# Reading an antibody interface with a PadR regulator

The target is a PadR N-terminal domain-containing transcription regulator from Actinomycetes, and the sequence shown may be just one domain of the protein. The site considered here spans helices, strands and loops. The binder is an antibody Fv with heavy (VH) and light (VL) variable domains.

Target sequence: MRPAILALLVERPMHGYEMIQELDARTNGIWRPSPGSVYPTLQLLEDEGLIEVTAEGGRKSYQLTADGRPEAETAAQNPPWAQFGEDTMSQVQDFRDAAVGIMGALKQVGFSGTPEQRQKALEVLNETKRKLYAILADSE

Starting design: VH: QVQLQESGPGLVKPSQTLSLTCSFSGFSLTEPLLRVGWIRQPSGKGLEWLAYIDYKDDKDYNPSLKSRLTISKDTSKNQVSLKITSVTAADTAVYFCARMDHDNIDYWGQGTLVTVSS VL: DIQMTQSTSSLSASVGDRVTITCRASQRIGQMLAWYQQKPGKAVKLLIYYASSLQSGVPSRFSGSGSGTDYTLTISSLQQEDFATYFCQQGFGEVLTFGQGTKLEIK

This is the structural model for those sequences.
């Protein structure tokens, strides 16, 4: 449970129930943890100073502290959910890794790009979307 | 705006199945962090959580009652249903439908009394 | 299961009084605590969530505090409409559990 929570929080802040839904989705229903396992683990991580509570819209959300980030990044390299359905999860993992890489590049363009660079990125995204739909149209 | 309304049989005989329906308005069970479920209050006793269901049909049951409970939904009708099998007098209670948003029960119905009696 | 204890089952007070209602959990619950108001024939109303956050539309005379195992609901100046039953609820454990309730009555 601990490595799973830390690996999720590398990506973004999350609510406790959101972590349950993410683990369920990432394992295609094989692993849906209970609140009774998630919330006590969140309390332990907070007590250790590895995560902290943020108040987003009056709702309790968790994020990594500076002290928690090294362990979390290590956990994210070998996410605990990857062991569920290894053959199927290998293909899902490759697809996800590519998508995460694209999102990282888009964030860089959005934060640091010129207007011209952002326009060029938009053209790339639209072309990519068109090509992906073309792949689907060729299916039997 | 958000409203939940319970519908139930009023009277059920022992050993029968109790069926309850919650009809709600002002929201749809299509958002990831919403759940709808059931809480009951026996006469002169405290509140007892029974079950929740979310948009993906994921269900959480009170473990002490899980073998007797079935929660289901009809998303297009904005309805959530609960069945309790093999009822006894201990199942006599006011039954509440409730919405959970993230971690908080933010809206409740007015409740419906169900009496188990021969 | 996490037991929620409200040590006072009934409390008498007058309009204008400051009222404090307490709730104790059998273990730490990470401030995953809510307070509700129940009146006969009416829907139960959420007042406070995450121990101290005020629900939208709830009067500012209601406040919550506490951490660890000990939590309080405070009504700073009691109004006529505040006579009701109040109960706490934890969302930390696998099973959601509630306090037995504290009935606030006119003195």
């Amino acid at each position: 449970m601990r490595p799973a929570i830390l690996a999720l929080l590398v990506e973004r802040p999350m609510h406790g129930y959101e972590m349950i839904q993410e683990l369920d989705a990432r394992t295609n229903g094989i692993w849906r943890p209970s609140p009774g396992s998630v919330y006590p683990t969140l309390q332990l991580l907070e007590d250790e100073g590895l995560i902290e509570v943020t108040a987003e819209g009056g709702r309790k959300s968790y994020q990594l502290t500076a002290d928690g980030r090294p362990e979390a990044e290590t956990a994210a390299q070998n996410p605990p959910w990857a062991q569920f359905g290894e053959d199927t999860m290998s293909q899902v993992q490759d697809f996800r890794d590519a998508a995460v890489g694209i999102m990282g590049a888009l964030k860089q363009v959005g934060f640091s790009g010129t207007p011209e660079q952002r326009q060029k990125a938009l053209e790339v995204l639209n072309e990519t979307k068109r090509k992906l739909y073309a792949i689907l149209a060729d299916s039997e | 705006q958000v409203q939940l309304q319970e519908s139930g049989p009023g009277l059920v005989k022992p050993s029968q199945t109790l069926s309850l329906t919650c009809s709600f308005s002002g929201f749809s069970l299509t958002e990831p962090l919403l759940r709808v479920g059931w809480i009951r209050q026996p006469s002169g006793k405290g509140l007892e959580w029974l079950a929740y269901i979310d948009y993906k049909d994921d269900k959480d049951y009170n473990p002490s009652l899980k073998s007797r409970l079935t929660i289901s939904k009809d998303t297009s009708k904005n309805q959530v249903s609960l069945k309790i099998t093999s009822v006894t007098a201990a199942d006599t209670a006011v039954y509440f439908c409730a919405r959970m948003d993230h971690d908080n029960i933010d809206y409740w119905g007015q409740g419906t009394l169900v009496t188990v009696s021969s | 299961d996490i037991q929620m204890t409200q040590s006072t089952s009934s409390l008498s007070a007058s309009v204008g009084d400051r009222v404090t209602i307490t709730c104790r959990a059998s273990q730490r619950i990470g401030q995953m605590l809510a307070w509700y108001q129940q009146k006969p024939g009416k829907a139960v109303k959420l007042l406070i969530y995450y121990a101290s956050s005020l629900q939208s539309g709830v009067p500012s005379r209601f406040s919550g505090s506490g951490s660890g195992t000990d939590y309080t609901l405070t009504i700073s100046s009691l109004q006529q409409e505040d006579f009701a039953t109040y109960f706490c609820q934890q969302g930390f454990g696998e099973v959601l559990t509630f306090g037995q309730g504290t009935k606030l009555e006119i003195k």

On the target, helices supply Y17, E18, Q21, P35, G36, Y39, P40 and Q43, strands supply K60 and Y62, and loops supply H15, R32, S34, G58 and R59. Binder residues are marked VH or VL and numbered sequentially along each chain, without an antibody numbering scheme. All structures and binding changes are computed, and none is confirmed by measurement.

## VH position 35 and the first two VL loops

Given VH R35G, the model would expect diminished binding relative to the starting design. The edit strips a long, positive side chain from CDR-H1. Neither design can be placed reliably on the target, so no contact explains the loss, and the start remains the running best.

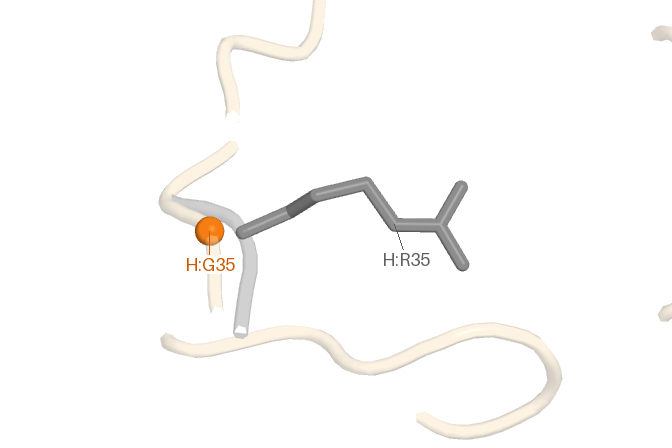
VH R35G is shown with the old binder laid onto the new pose, the old side chain gray and the new orange, with no target residue (blue in these close-ups) near enough to draw. The close-ups each come from a single predicted structure, whose polar contacts are dashed; the description keeps to bonds found in a majority of the models.

VH R35K + VL R28E + VL S53G leaves the Fv a weaker predicted binder. This candidate keeps a positive charge in CDR-H1, reverses one in CDR-L1 and removes a hydroxyl from CDR-L2. Its placement is uncertain, and the three effects cannot be separated.

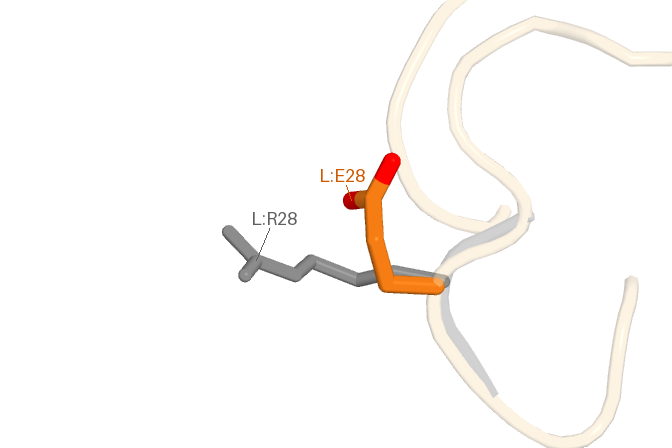
VL R28E is shown with the old binder overlaid on the new pose and no target residue in range.

## VL position 94 and the VH aspartates

VL E94Y, compared with the running best, is predicted to reduce affinity. An aromatic ring replaces a carboxylate in CDR-L3, but without a dependable complex its partners are unknown.

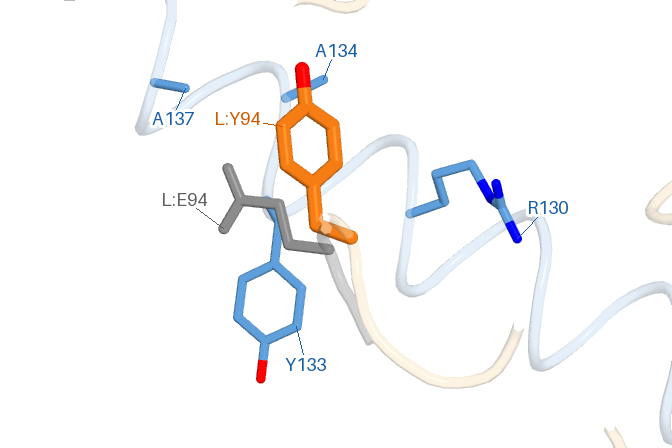
VL E94Y is shown near target R130, Y133, A134 and A137, with the old binder overlaid on the new pose.

Once VH D54Y is made, the modelled interaction is undermined. A small acid in CDR-H2 becomes bulky and neutral. Either size or charge could matter, and the docking is too uncertain to decide.

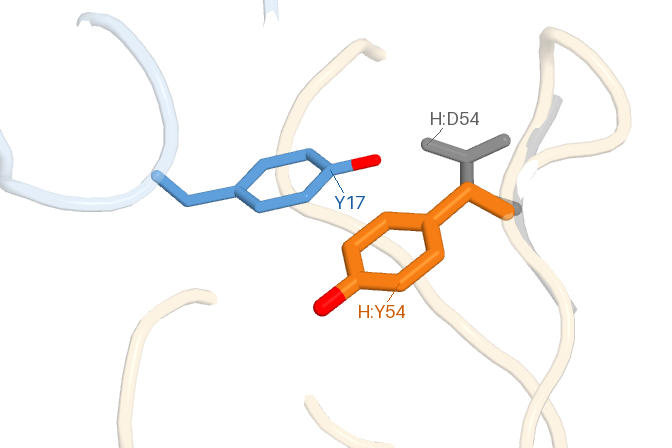
VH D54Y is shown beside target Y17, with the old binder overlaid on the new pose.

According to the prediction, the VH D60P variant binds worse than the running best. Proline removes a charge and restricts the CDR-H2 backbone, though no trustworthy contacts link either change to the result.

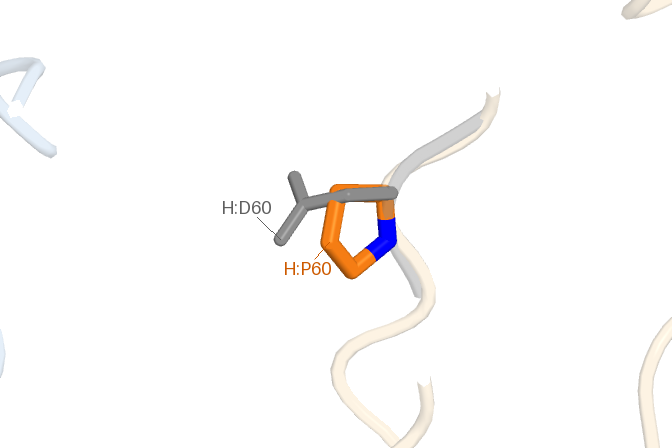
VH D60P is shown with the old binder overlaid on the new pose and no target residue nearby.

Given VH D103N, the model would expect poorer binding. Asparagine keeps roughly the shape of this CDR-H3 aspartate while neutralizing it. That suggests the charge matters, although the binding geometry remains unresolved.

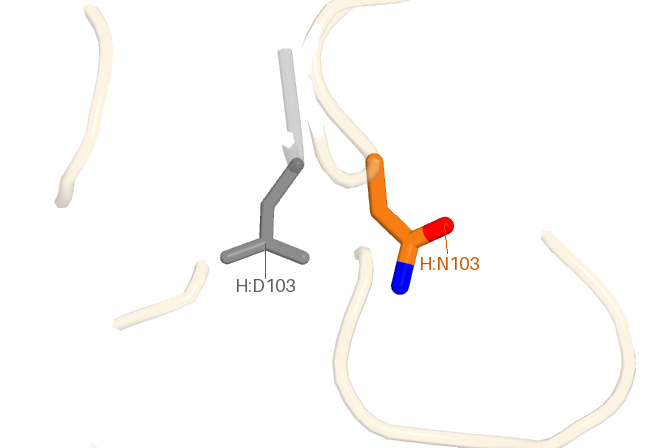
VH D103N is shown with the old binder overlaid on the new pose and no target residue in range.

VH D103L also leaves the Fv a weaker predicted binder, again without a reliable placement. Leucine gives up both charge and side-chain hydrogen bonding. None of the edits so far is carried forward.

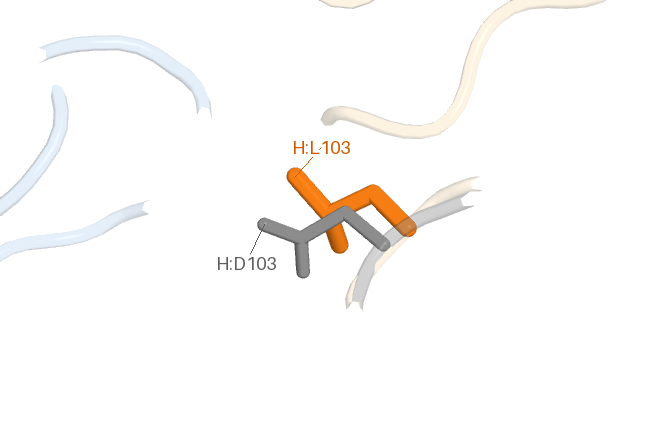
VH D103L is shown with the old binder overlaid on the new pose and no target residue nearby.

## CDR-L3 and CDR-H1

VL E94D, compared with the running best, is predicted to enhance affinity. Where the start has no dependable contacts, VL D94 now hydrogen-bonds to target S34 and the backbone of target G36. Aspartate carries glutamate's charge on a side chain one carbon shorter. Since tyrosine fares worse here, a reasonable inference is that the position suits a compact hydrogen-bond acceptor. This candidate becomes the running best.

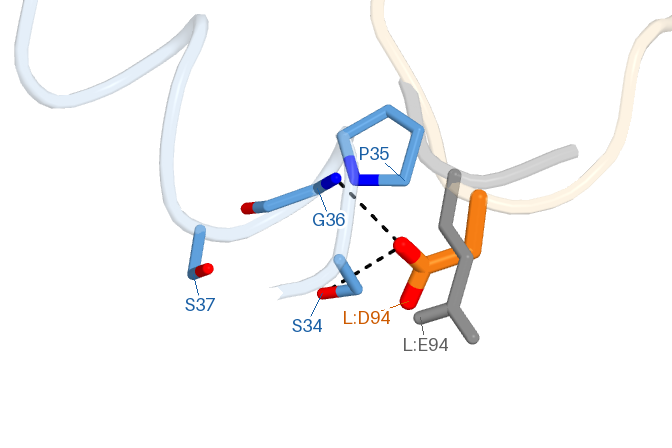
VL E94D is shown with target S34, P35, G36 and S37.

Once VH R35M + VL G91W + VL F92S is made, the modelled interaction is severely undermined. In the running best, VH R35 rests against target Y17, VL G91 grazes target Y39, and VL F92 lies against target Y39, P40 and Q43. The candidate can no longer be placed with confidence. Losing the phenyl ring, crowding by tryptophan or removing the arginine could each contribute, and all three edits are dropped.

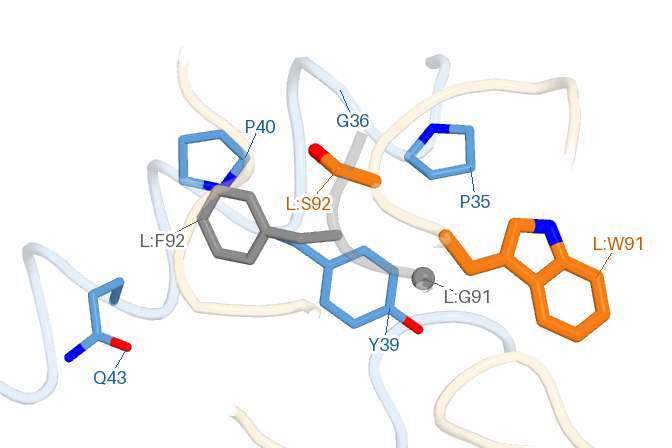
VL F92S and VL G91W are shown with target P35, G36, Y39, P40 and Q43.

According to the prediction, the VH P32T variant binds about as well as the running best. Both residues hydrogen-bond to target Q21 through their backbone, which may explain why swapping these side chains matters little. VH P32 stays.

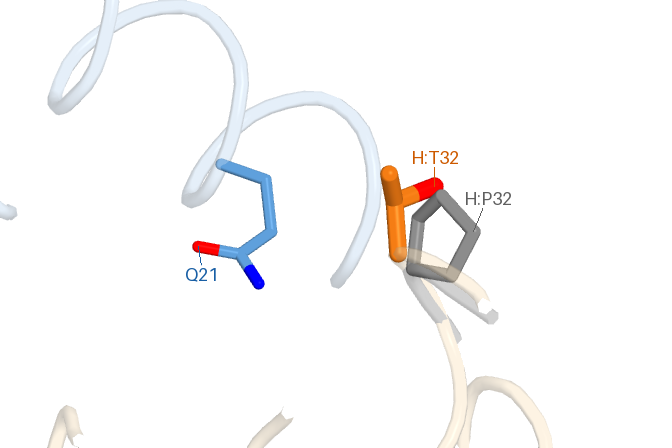
VH P32T is shown with target Q21.

## CDR-H2 against target R32 and Q21

Given VH D58Y, the model would expect greatly improved binding. VH D58 contacts target R32 and forms a salt bridge with it, but also sits near the like-charged target D24. Tyrosine still packs against target R32. Elsewhere, VH L33 gains contact with target H15, while salt bridges from VH K56 to target D24 and from VH D60 to target R32 disappear.

Relief of repulsion, together with a broad ring against arginine, plausibly outweighs those losses. Exposed salt bridges often contribute little because water solvates the separate charges so well. The edit is kept.

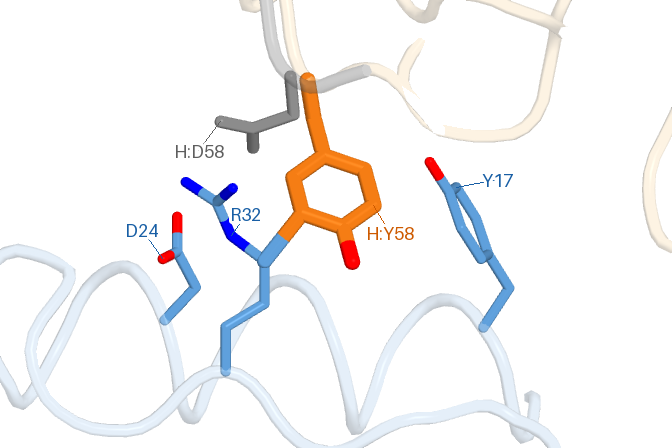
VH D58Y is shown with target Y17, D24 and R32.

VH Y55N leaves the Fv a stronger predicted binder. Tyrosine only brushes target Q21, whereas asparagine hydrogen-bonds to it, and neighbouring VH D54 now does too. Farther away, VL Y50 trades packing against target R59 for a hydrogen bond to the backbone of target K60. A short polar side chain seems to suit the glutamine amide better than a large ring. This candidate becomes the running best.

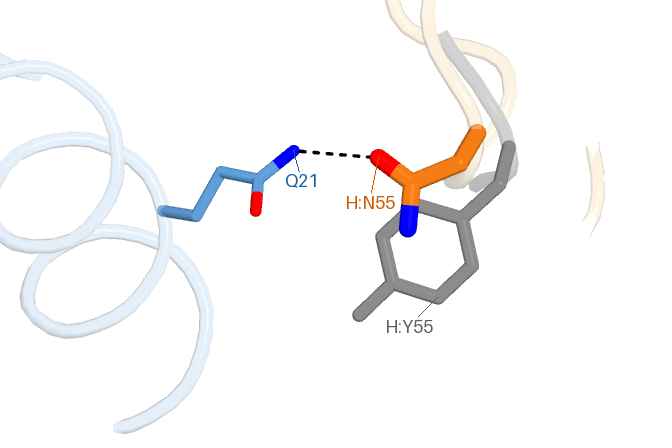
VH Y55N is shown with target Q21.

## The loops around target Q21 and Y39

VH N55D + VL M32Y + VL G91S, compared with the running best, is predicted to enhance affinity. VH D55 retains the hydrogen bond to target Q21, and VL S91, like the glycine before it, makes only glancing contact with target Y39. VL M32 lies against target Y39, while VL Y32 also reaches target K60 and hydrogen-bonds to target Y62. In addition, VH D103 gains packing against target Y39, and VL Y50 regains it against target R59.

Tyrosine's combination of ring and hydroxyl is an appealing explanation, but no candidate isolates it. The credit belongs to the set, and all three edits are carried forward.

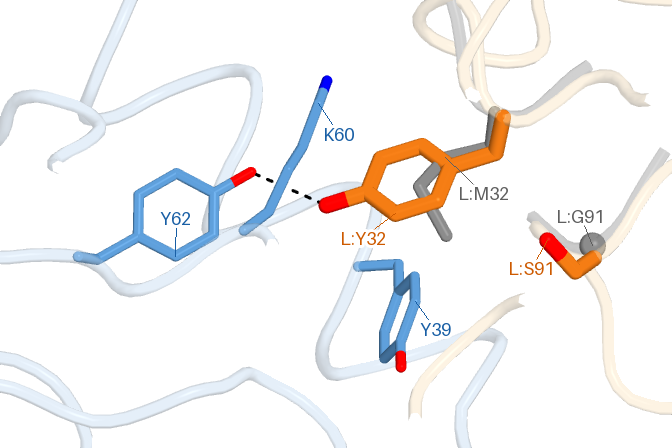
VL M32Y and VL G91S are shown with target Y39, K60 and Y62.

Once VH D103T is made, the computed interaction is weakened. VH D103 both hydrogen-bonds to and packs against target H15 and Y39. Threonine keeps only a faint contact with target Y39, and VH L33 loses its contact with target H15. Asparagine and leucine also fare worse in the starting design, so the carboxylate itself probably matters. VH D103 stays.

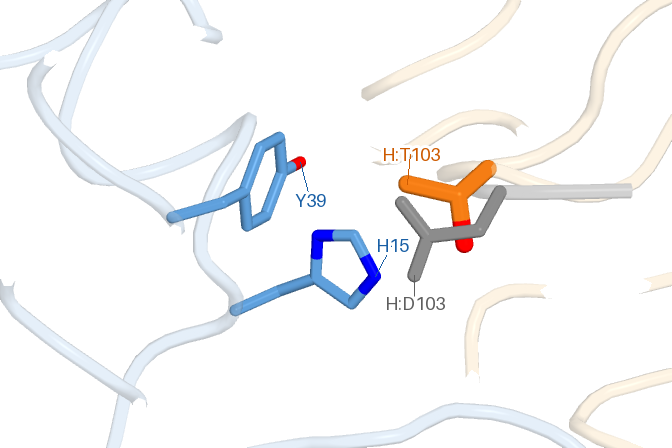
VH D103T is shown with target H15 and Y39.

## The interface as a whole

The overall best design is the start with VH Y55D + VH D58Y + VL M32Y + VL G91S + VL E94D. It is predicted to bind far better than the start, with a confidently modelled interface.

Final design: VH: QVQLQESGPGLVKPSQTLSLTCSFSGFSLTEPLLRVGWIRQPSGKGLEWLAYIDDKDYKDYNPSLKSRLTISKDTSKNQVSLKITSVTAADTAVYFCARMDHDNIDYWGQGTLVTVSS VL: DIQMTQSTSSLSASVGDRVTITCRASQRIGQYLAWYQQKPGKAVKLLIYYASSLQSGVPSRFSGSGSGTDYTLTISSLQQEDFATYFCQQSFGDVLTFGQGTKLEIK

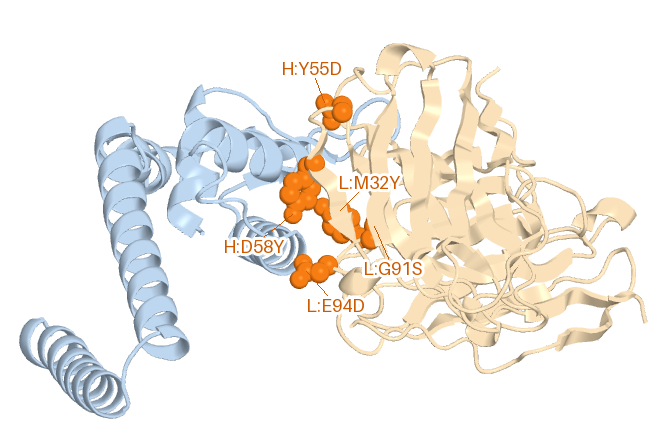
The final complex is shown with the target pale blue, the binder pale orange and side chains that differ from the start as orange spheres.

The predictions favor short acids facing the target's hydrogen-bond donors. VL D94 meets target S34 and G36, VH D103 meets target H15 and Y39, and VH D54 meets target Y17 and Q21 while forming a salt bridge with target R32. At VH position 55, they favor a small polar partner for target Q21, either asparagine or aspartate.

They also favor aromatic packing, most clearly VH Y58 against target R32. VL Y32 and VL F92 both contact target Y39, although each is tested only alongside other edits. The modelled interface further includes VH L33 against target H15, Y17 and E18, and VH D101, VH H102, VH N104, VL Y49 and VL Y50 along target G58 to K60, none of them probed by an edit.

The predictions argue against an acid at VH position 58 near target D24, neutral replacements for VH D103, proline at VH position 60, and removing the VH R35 side chain that meets target Y17. They also disfavor tyrosine at VH positions 54 and 55 and VL position 94, where compact hydrogen-bonding side chains appear to fit best.